The target is the protein component of ribonuclease P, the enzyme that trims the 5′ ends of transfer RNA precursors, here from a bacterium of the Terrabacteria group.

Target sequence: MKKENRLKKNLEIASIVNKRKRVVNNNYIIYYQKSETGKLRIAVSVSKKYGHAFERNKAKRRVRNIMREYVGTIKNYDLVIVVKNVAKEKEYNELKKEIQFLIKIILNKEDGGKNEKQKNS

Starting binder: QVVYDGESPMDPMERDFASKLAYFERLVRMVREAGGRSPTLIRMARRSNREVNREFGLPSEDDEDEDQ

Computed backbone of the complex, before any changes:
């Protein structure tokens, strides 16, 4: 993931988290806000309690891989994605569907329910 | 799928995450309110930043590796 698509400052991350706008399922918490950067920016958090370093790095790579498809299509959002411990035991395709569903909910809430289904008429 | 929005209760892991970030942000605010003239507050804010990075695996300004 390119540097321009990463939230790097903990003060920015803290500001997003403190606004309490989030979506949650069993595997992930995603804090979100609109931004004016023209980009998607993300931070991925994996607690030390999740497991060993190689396990934590794998969890981060899986989230970043899932989010890669959004980099060119979602703009003006900052996301803080927190990985819950139970995600360690789940398969990639299951986790991908869960993140994609949470993203859809975020976009629906922030864009007033606007969908891509408006065509021909 | 089970989805909770921002009005739902926080579980203990989420509460710990949010509380430590809120504490960090509060320390930074206190540093600014002291005009950057409190070495103690600056040290506390830096320690809190390192703790957040270590505890929660958050990114640093220097890429994914936090050690130089």
């Amino acid at each position: 993931m390119k540097k321009e698509n990463r939230l790097k400052k903990n003060l920015e991350i803290a500001s997003i988290v403190n606004k309490r706008k989030r979506v949650v399922n069993n595997n992930y918490i995603i804090y979100y806000q609109k931004s004016e950067t023209g980009k998607l920016r993300i931070a991925v958090s994996v607690s030390k309690k999740y497991g060993h370093a190689f396990e934590r790095n794998k969890a981060k790579r899986r989230v970043r891989n899932i989010m890669r498809e959004y980099v060119g299509t979602i703009k003006n959002y900052d996301l803080v994605i927190v990985v819950k411990n139970v995600a360690k035991e789940k398969e990639y395709n299951e986790l991908k569907k869960e993140i994609q569903f949470l993203i859809k909910i975020i976009l629906n809430k922030e864009d007033g329910g606007k969908n891509e289904k408006q065509k021909n008429s | 799928q089970v989805v909770y929005d921002g009005e739902s209760p926080m579980d203990p892991m989420e509460r710990d995450f949010a509380s430590k970030l809120a504490y960090f942000e509060r320390l930074v605010r206190m540093v600014r309110e002291a005009g950057g003239r409190s070495p103690t507050l600056i040290r506390m804010a830096r320690r809190s930043n390192r703790e957040v990075n270590r505890e929660f695996g958050l990114p640093s300004e220097d890429d994914e590796d936090e050690d130089q």

The site spans a target helix carrying N10, L11, I13, A14 and V17, and neighbouring strands carrying R22, V24, Y31, S45 and V82. F101, L102, I105 and K109 line another helix beside them. The 68-residue binder meets this surface with its N-terminal loop, two helices and a tail.

All structures and outcomes here are computed predictions, with nothing measured. Each variant is compared with the parent, the best design so far, and only an improvement replaces it.

## Variant 1: A18→V, E64→L

A18, in the binder's first helix, only grazes target V17, N18, R20 and Y31. E64, in the tail, has no lasting contact. Should both mutations be adopted, the target is predicted to be held more tightly.

V18 now packs against target V17, while L64 stays free. A larger nonpolar side chain plausibly fills a gap, though the two effects cannot be separated. Both mutations carry forward.

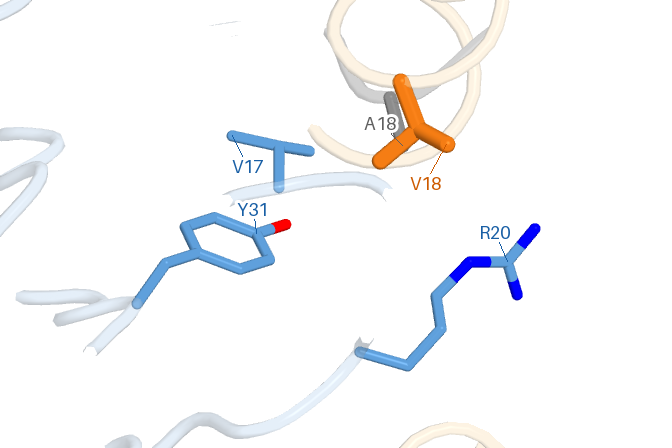
A18→V beside target V17, R20 and Y31, with the old side chain gray, the new one orange and the target's residues blue. Throughout, dashed lines are the polar contacts of just the one model drawn; the text counts only contacts that most of the models share.

## Variant 2: D5→E, F24→Y, E25→A, V52→L

Binder D5 brushes target R20 and R22. In the first helix, F24 rests on target N10 and L11, and E25 on L11 and A14. V52, in the second helix, hardly reaches N10. If these mutations are made, predicted binding is better.

E5 lies against target I105 and forms a salt bridge with K109. Y24 and L52 both pack on N10, while A25 largely lets go. Longer reach at 5 and 52 may help, but the credit belongs to the set, and all four join the parent.

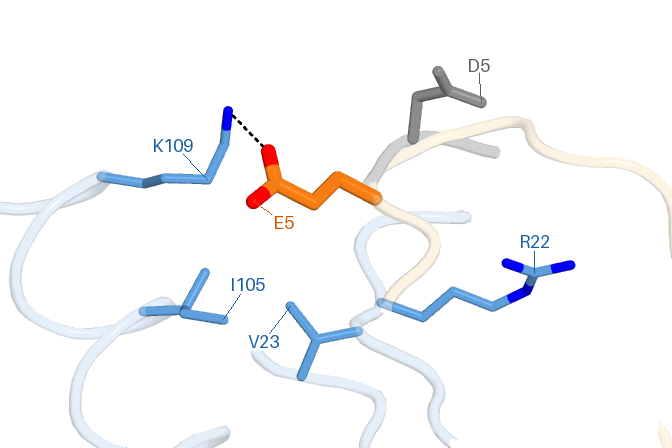
D5→E, with the old binder laid onto the new pose, near target R22, V23, I105 and K109.

## Variant 3: E5→R, E14→I

Binder E5 touches target I105 and K109. E14 packs against target R22, I29 and Y31, with a salt bridge to R22 and a hydrogen bond to Y31. The prediction for this pair is unchanged affinity.

R5 finds no stable partner, and I14 keeps only I29. Both salt bridges vanish without evident cost, suggesting that neither is essential. The parent stays.

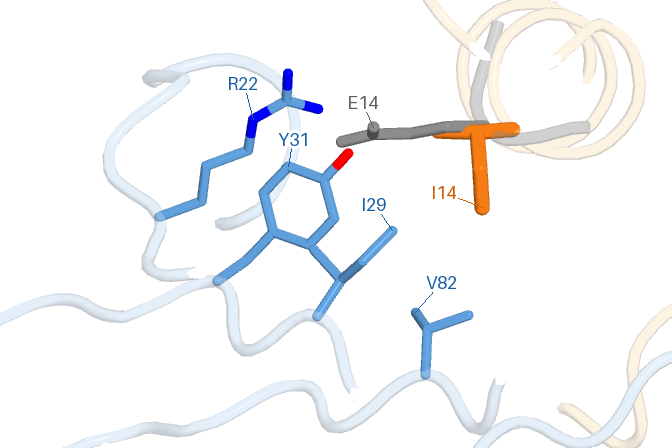
E14→I among target R22, I29, Y31 and V82.

## Variant 4: E5→D, V18→A, L52→A, L64→E

Binder E5 meets target I105 and K109, V18 meets V17, and L52 meets N10. L64 is free. Should these mutations be adopted, the target is expected to be held far more weakly.

D5 keeps the K109 salt bridge, but A18 and A52 give up their packing, and binder D63 loses target K9 and L11. Shrinking two nonpolar contacts at once is a likely cause. The set is dropped.

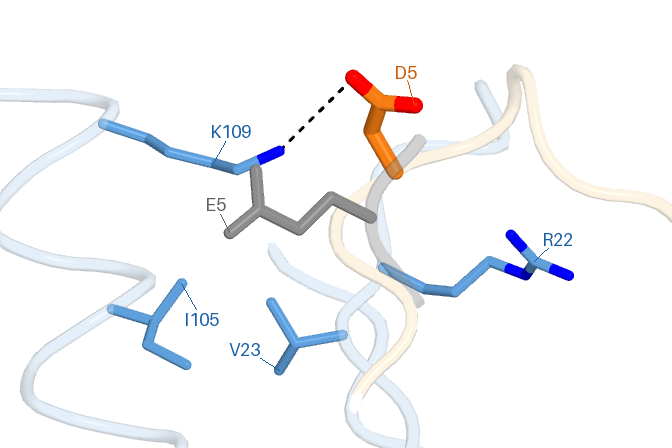
E5→D near target R22, V23, I105 and K109.

## Variant 5: G6→Q, E7→Y

Binder G6 makes a backbone hydrogen bond with target R22, and E7 skims R20. If both are changed, modelled binding is comparable.

Neither new side chain makes more than a glancing contact. Binder V3 leaves target F101, L102 and I105, while Y4 picks up I105, so this loop seems able to rearrange cheaply. Neither mutation is kept.

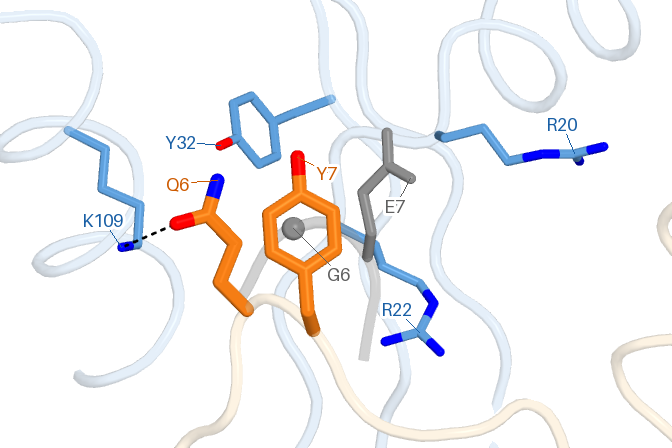
G6→Q and E7→Y near target R20, R22, Y32 and K109.

## Variant 6: E14→Y, F17→H

Binder E14 engages target R22, I29 and Y31. One helical turn along, F17 sits against target V17, Y31, S45 and V82. This pair is flagged for a predicted affinity loss.

Y14 still packs on R22 and Y31, but H17 makes only faint contact. Since E14 has already proved replaceable, the likelier problem is a smaller, polar ring on a mostly nonpolar patch. The parent stands.

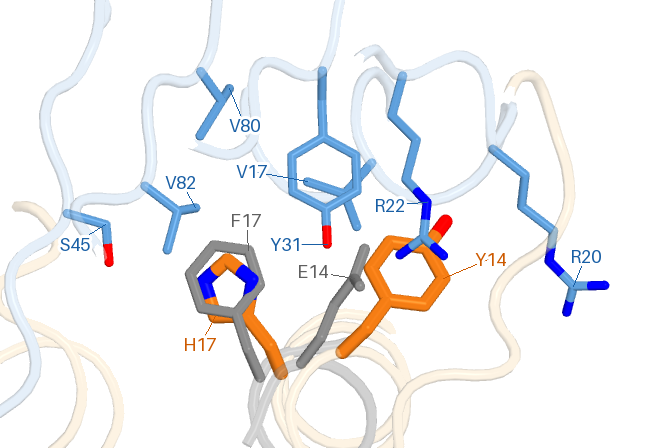
E14→Y and F17→H with target V17, R20, R22, Y31, S45, V80 and V82.

## Variant 7: Q1→N, E5→D, V18→A, L64→E

Binder Q1 grazes target N25 and E98, E5 contacts I105 and K109, V18 contacts V17, and L64 touches nothing steadily. Should all four be changed, the computed hold on the target is weaker.

N1 reaches target F101 and D5 bonds to Y32 and K109, but A18 again loses its packing. The drop is smaller than in variant 4, which shares three mutations and also removes L52. That hints at a role for the leucine, although Q1→N clouds the comparison. Nothing carries forward.

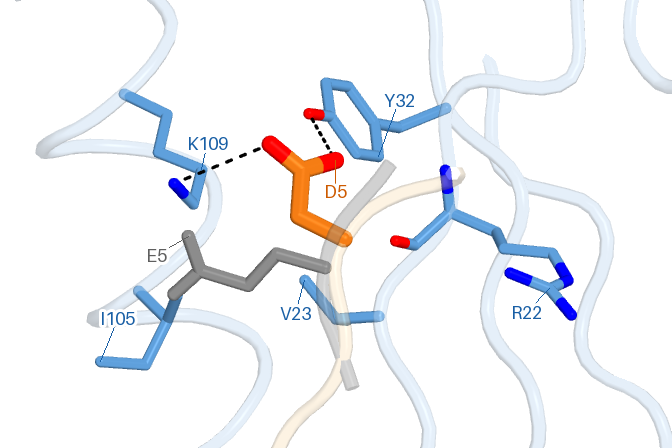
E5→D beside target R22, V23, Y32, I105 and K109.

## Variant 8: Y4→F, E5→R, E14→M, F17→N

Binder Y4 packs on target V24 and pairs with its backbone. E5 holds target I105 and K109, E14 holds R22, I29 and Y31, and F17 covers the patch around V82. If these mutations are made, binding is expected to be much poorer.

F4 and R5 detach, and N17 scarcely reaches target S45. M14 takes over V17, Y31 and V82, evidently without making up the loss. A polar residue at 17 is again suspect, perhaps compounded by the loosened N-terminal loop. The variant is discarded.

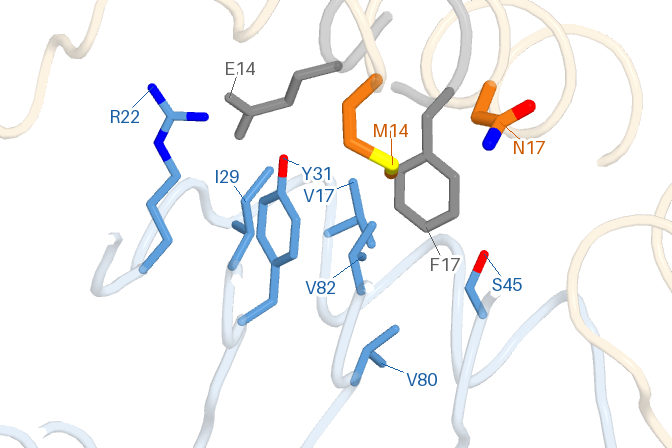
E14→M and F17→N with target V17, R22, I29, Y31, S45, V80 and V82.

## Variant 9: L21→M, Y24→F

Binder L21 nestles against target I13, A14 and V17, and Y24 against N10. The forecast for this pair is lower affinity.

M21 keeps I13 and A14 but loses V17, while F24 adds L11. Binder F17 also slips off target S45. Branched leucine may fit this helix face better than flexible methionine, though the missing tyrosine hydroxyl could matter too. The parent keeps L21 and Y24.

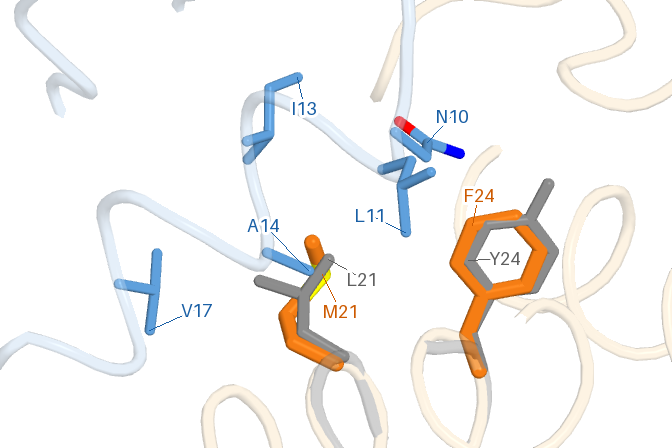
L21→M and Y24→F against target N10, L11, I13, A14 and V17.

## Variant 10: E7→N, G57→S

Binder E7 lightly touches target R20, and the backbone of G57 hydrogen-bonds to K60. Should both mutations be adopted, the target is predicted to be held about equally tightly.

N7 is free, while S57 packs on target V46 and K60 and bonds to the V46 backbone. There seems to be room for a small side chain here, but the added contacts bring no clear gain and the pair is left out.

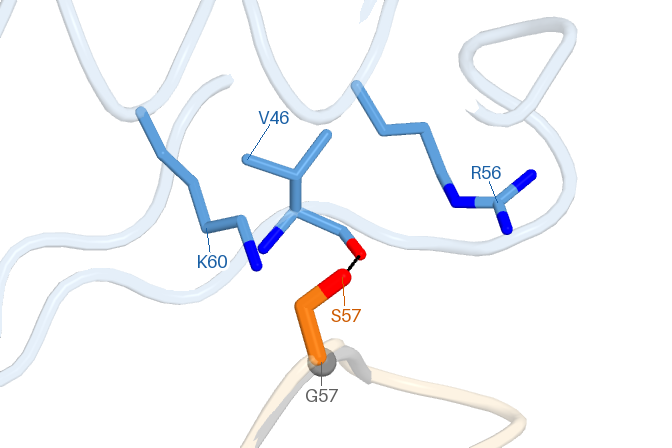
G57→S near target V46, R56 and K60.

## Variant 11: S8→T, E14→L

Binder S8 hydrogen-bonds to target R22 through both backbone and side chain, and E14 contacts R22, I29 and Y31. If both are replaced, computed binding is similar.

T8 retains the backbone bond, and L14 packs on I29 and Y31. As with isoleucine, nonpolar packing at 14 appears to be an adequate substitute for glutamate's polar bonds. The parent is unchanged.

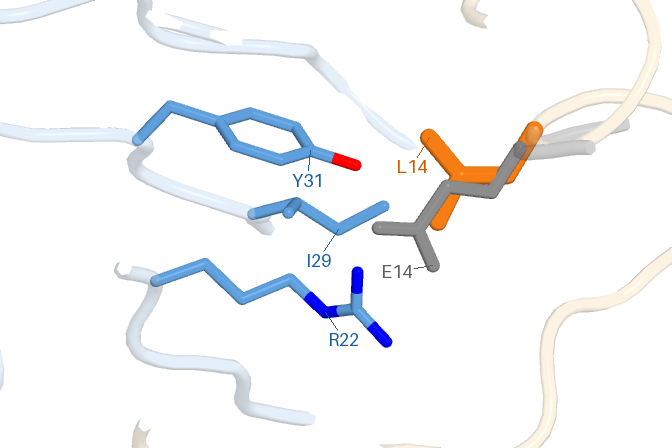
E14→L beside target R22, I29 and Y31.

## Variant 12: Q1→N, E7→I

Binder Q1 sits at the fringe of target N25 and E98, and E7 at the fringe of R20. No real change in affinity is predicted.

N1 just brushes N25, and I7 has no lasting partner. Both positions probably lie too far out to contribute much, and neither mutation is retained.

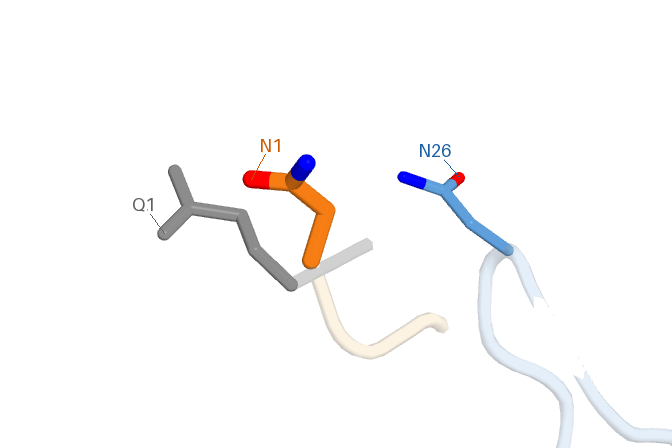
Q1→N near target N26.

## Variant 13: S8→F, F17→M, F56→Y, E61→L

Binder S8 bonds to target R22, and F17 covers V17, Y31, S45 and V82. F56 uses its backbone to bind target S45 and V46, while E61 lies along K8 and K9. Should these mutations be adopted, the modelled hold stays about the same.

F8 loses the bonds to R22, Y56 keeps its backbone bonds and adds S47, and L61 still lies on both lysines. M17 packs only on V82. Set against histidine and asparagine, this suggests that nonpolar character matters more at 17 than a ring, unless the other mutations mask a loss. The parent remains.

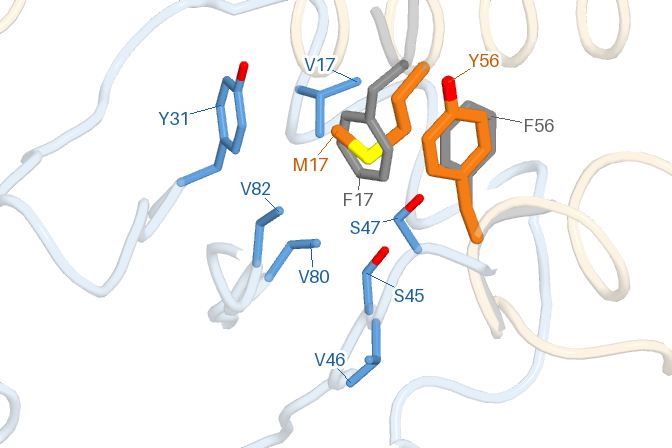
F17→M and F56→Y with target V17, Y31, S45, V46, S47, V80 and V82.

## Variant 14: S8→Q, P9→A

Binder S8 and P9 both hydrogen-bond to target R22 through their backbones, and S8 adds a side-chain bond. If both are mutated, predicted binding is comparable.

Q8 and A9 preserve the backbone bonds, which may be why the side chains matter little. The pair is not taken up.

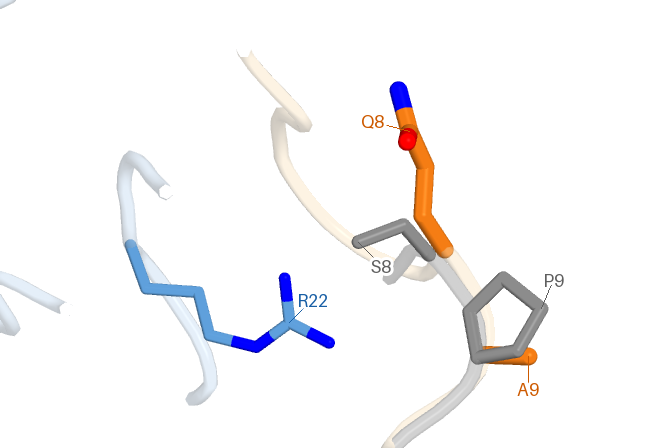
S8→Q and P9→A beside target R22.

## Variant 15: Q1→H, E7→G

Binder Q1 has only passing contact with target N25 and E98, as does E7 with R20. This pair is flagged as neutral for predicted affinity.

H1 skims target N25 and N26, and G7 makes no steady contact. Even removing the side chain at 7 is tolerated, consistent with a peripheral position. The parent holds.

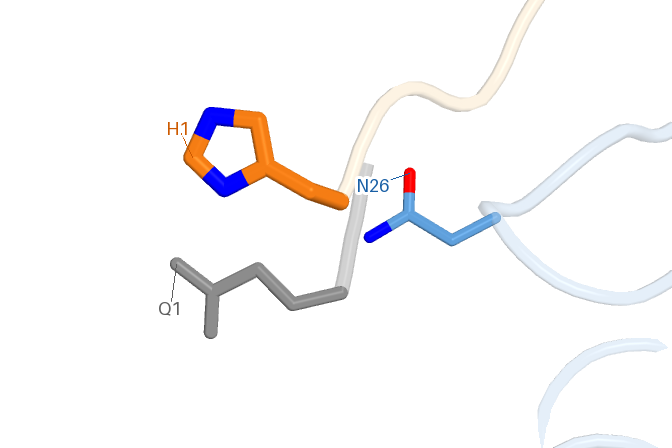
Q1→H near target N26.

## Variant 16: E5→Q, S8→E, Y24→Q, E61→D

Binder E5 contacts target I105 and K109, S8 bonds to R22, Y24 packs on N10, and E61 on K8 and K9. Should these mutations be adopted, the target is expected to be held much more weakly.

Q5 still bonds to K109 and E8 to R22. However, Q24 nearly leaves N10, D61 detaches, and binder P59 loses its contacts with K8 and N10. Because positions 5 and 8 have tolerated other changes, lost packing at 24 and 61 is the likelier explanation. The set is dropped.

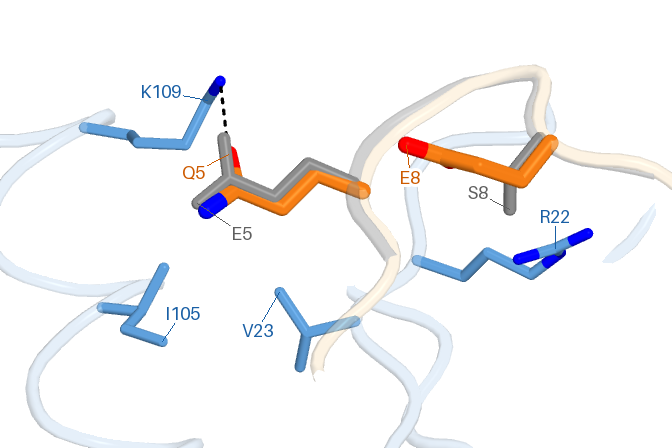
E5→Q and S8→E near target R22, V23, I105 and K109.

## Variant 17: F56→A, D63→T

Binder F56 makes backbone bonds to target S45 and V46. D63 packs on target K9 and L11 and bonds to the L11 backbone. If both mutations are made, binding is predicted to be comparable.

A56 keeps both bonds, so the ring appears dispensable. T63 retains only K9, but binder E66 and D67 settle on K9 and L11, possibly compensating. Neither mutation is kept.

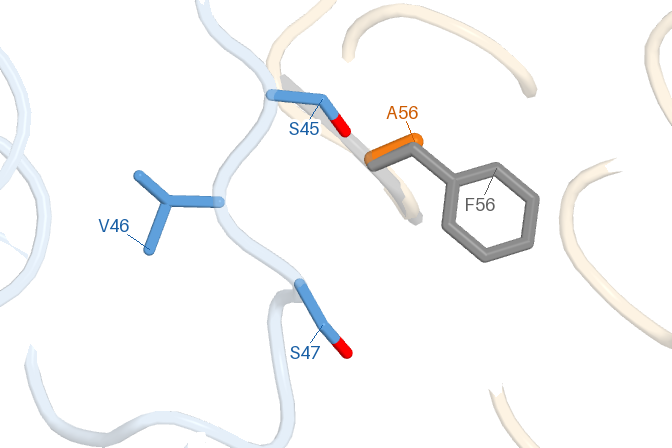
F56→A beside target S45, V46 and S47.

## What this target wants

The best design is variant 2, carrying D5→E, A18→V, F24→Y, E25→A, V52→L and E64→L. It is predicted to bind far better than the start, with a confidently modelled interface.

Final binder: QVVYEGESPMDPMERDFVSKLAYYARLVRMVREAGGRSPTLIRMARRSNRELNREFGLPSEDDLDEDQ

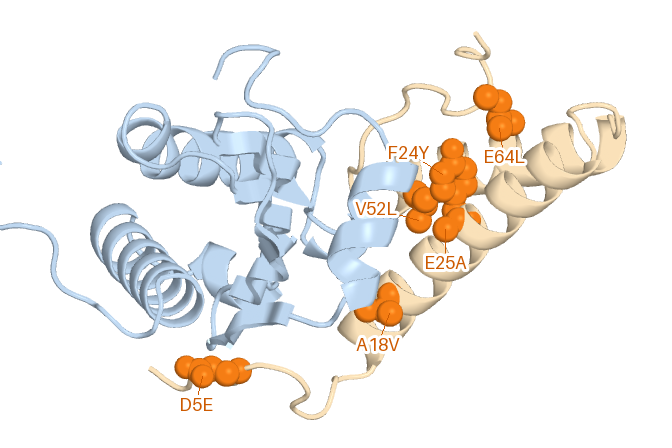
The final complex, with the target pale blue, the binder pale orange and side chains that differ from the start as orange spheres.

Every variant changes several residues, so lessons about single positions are inferences. The predictions favor a nonpolar face on the binder's first helix: phenylalanine, or perhaps methionine, at 17 against target V82, valine at 18 against V17, and leucine at 21 against I13, A14 and V17. Around target N10, they favor tyrosine at binder position 24 and leucine at 52. In the tail, they favor a side chain at 61 that can pack along target K8 and K9, as glutamate and leucine do.

Binder residues 55 to 57 attach mainly through their backbone, and 56 accepts side chains large or small. Binder positions 1 and 6 to 9 are permissive, and 14 accepts glutamate, leucine or isoleucine. Although the target is rich in lysine and arginine, the salt bridges from binder E5 and E14 appear optional.

The changes to avoid are those that accompany predicted losses: polar residues at binder position 17, alanine at 18 or 52, L21→M together with Y24→F, and smaller polar side chains at 24 and 61 together.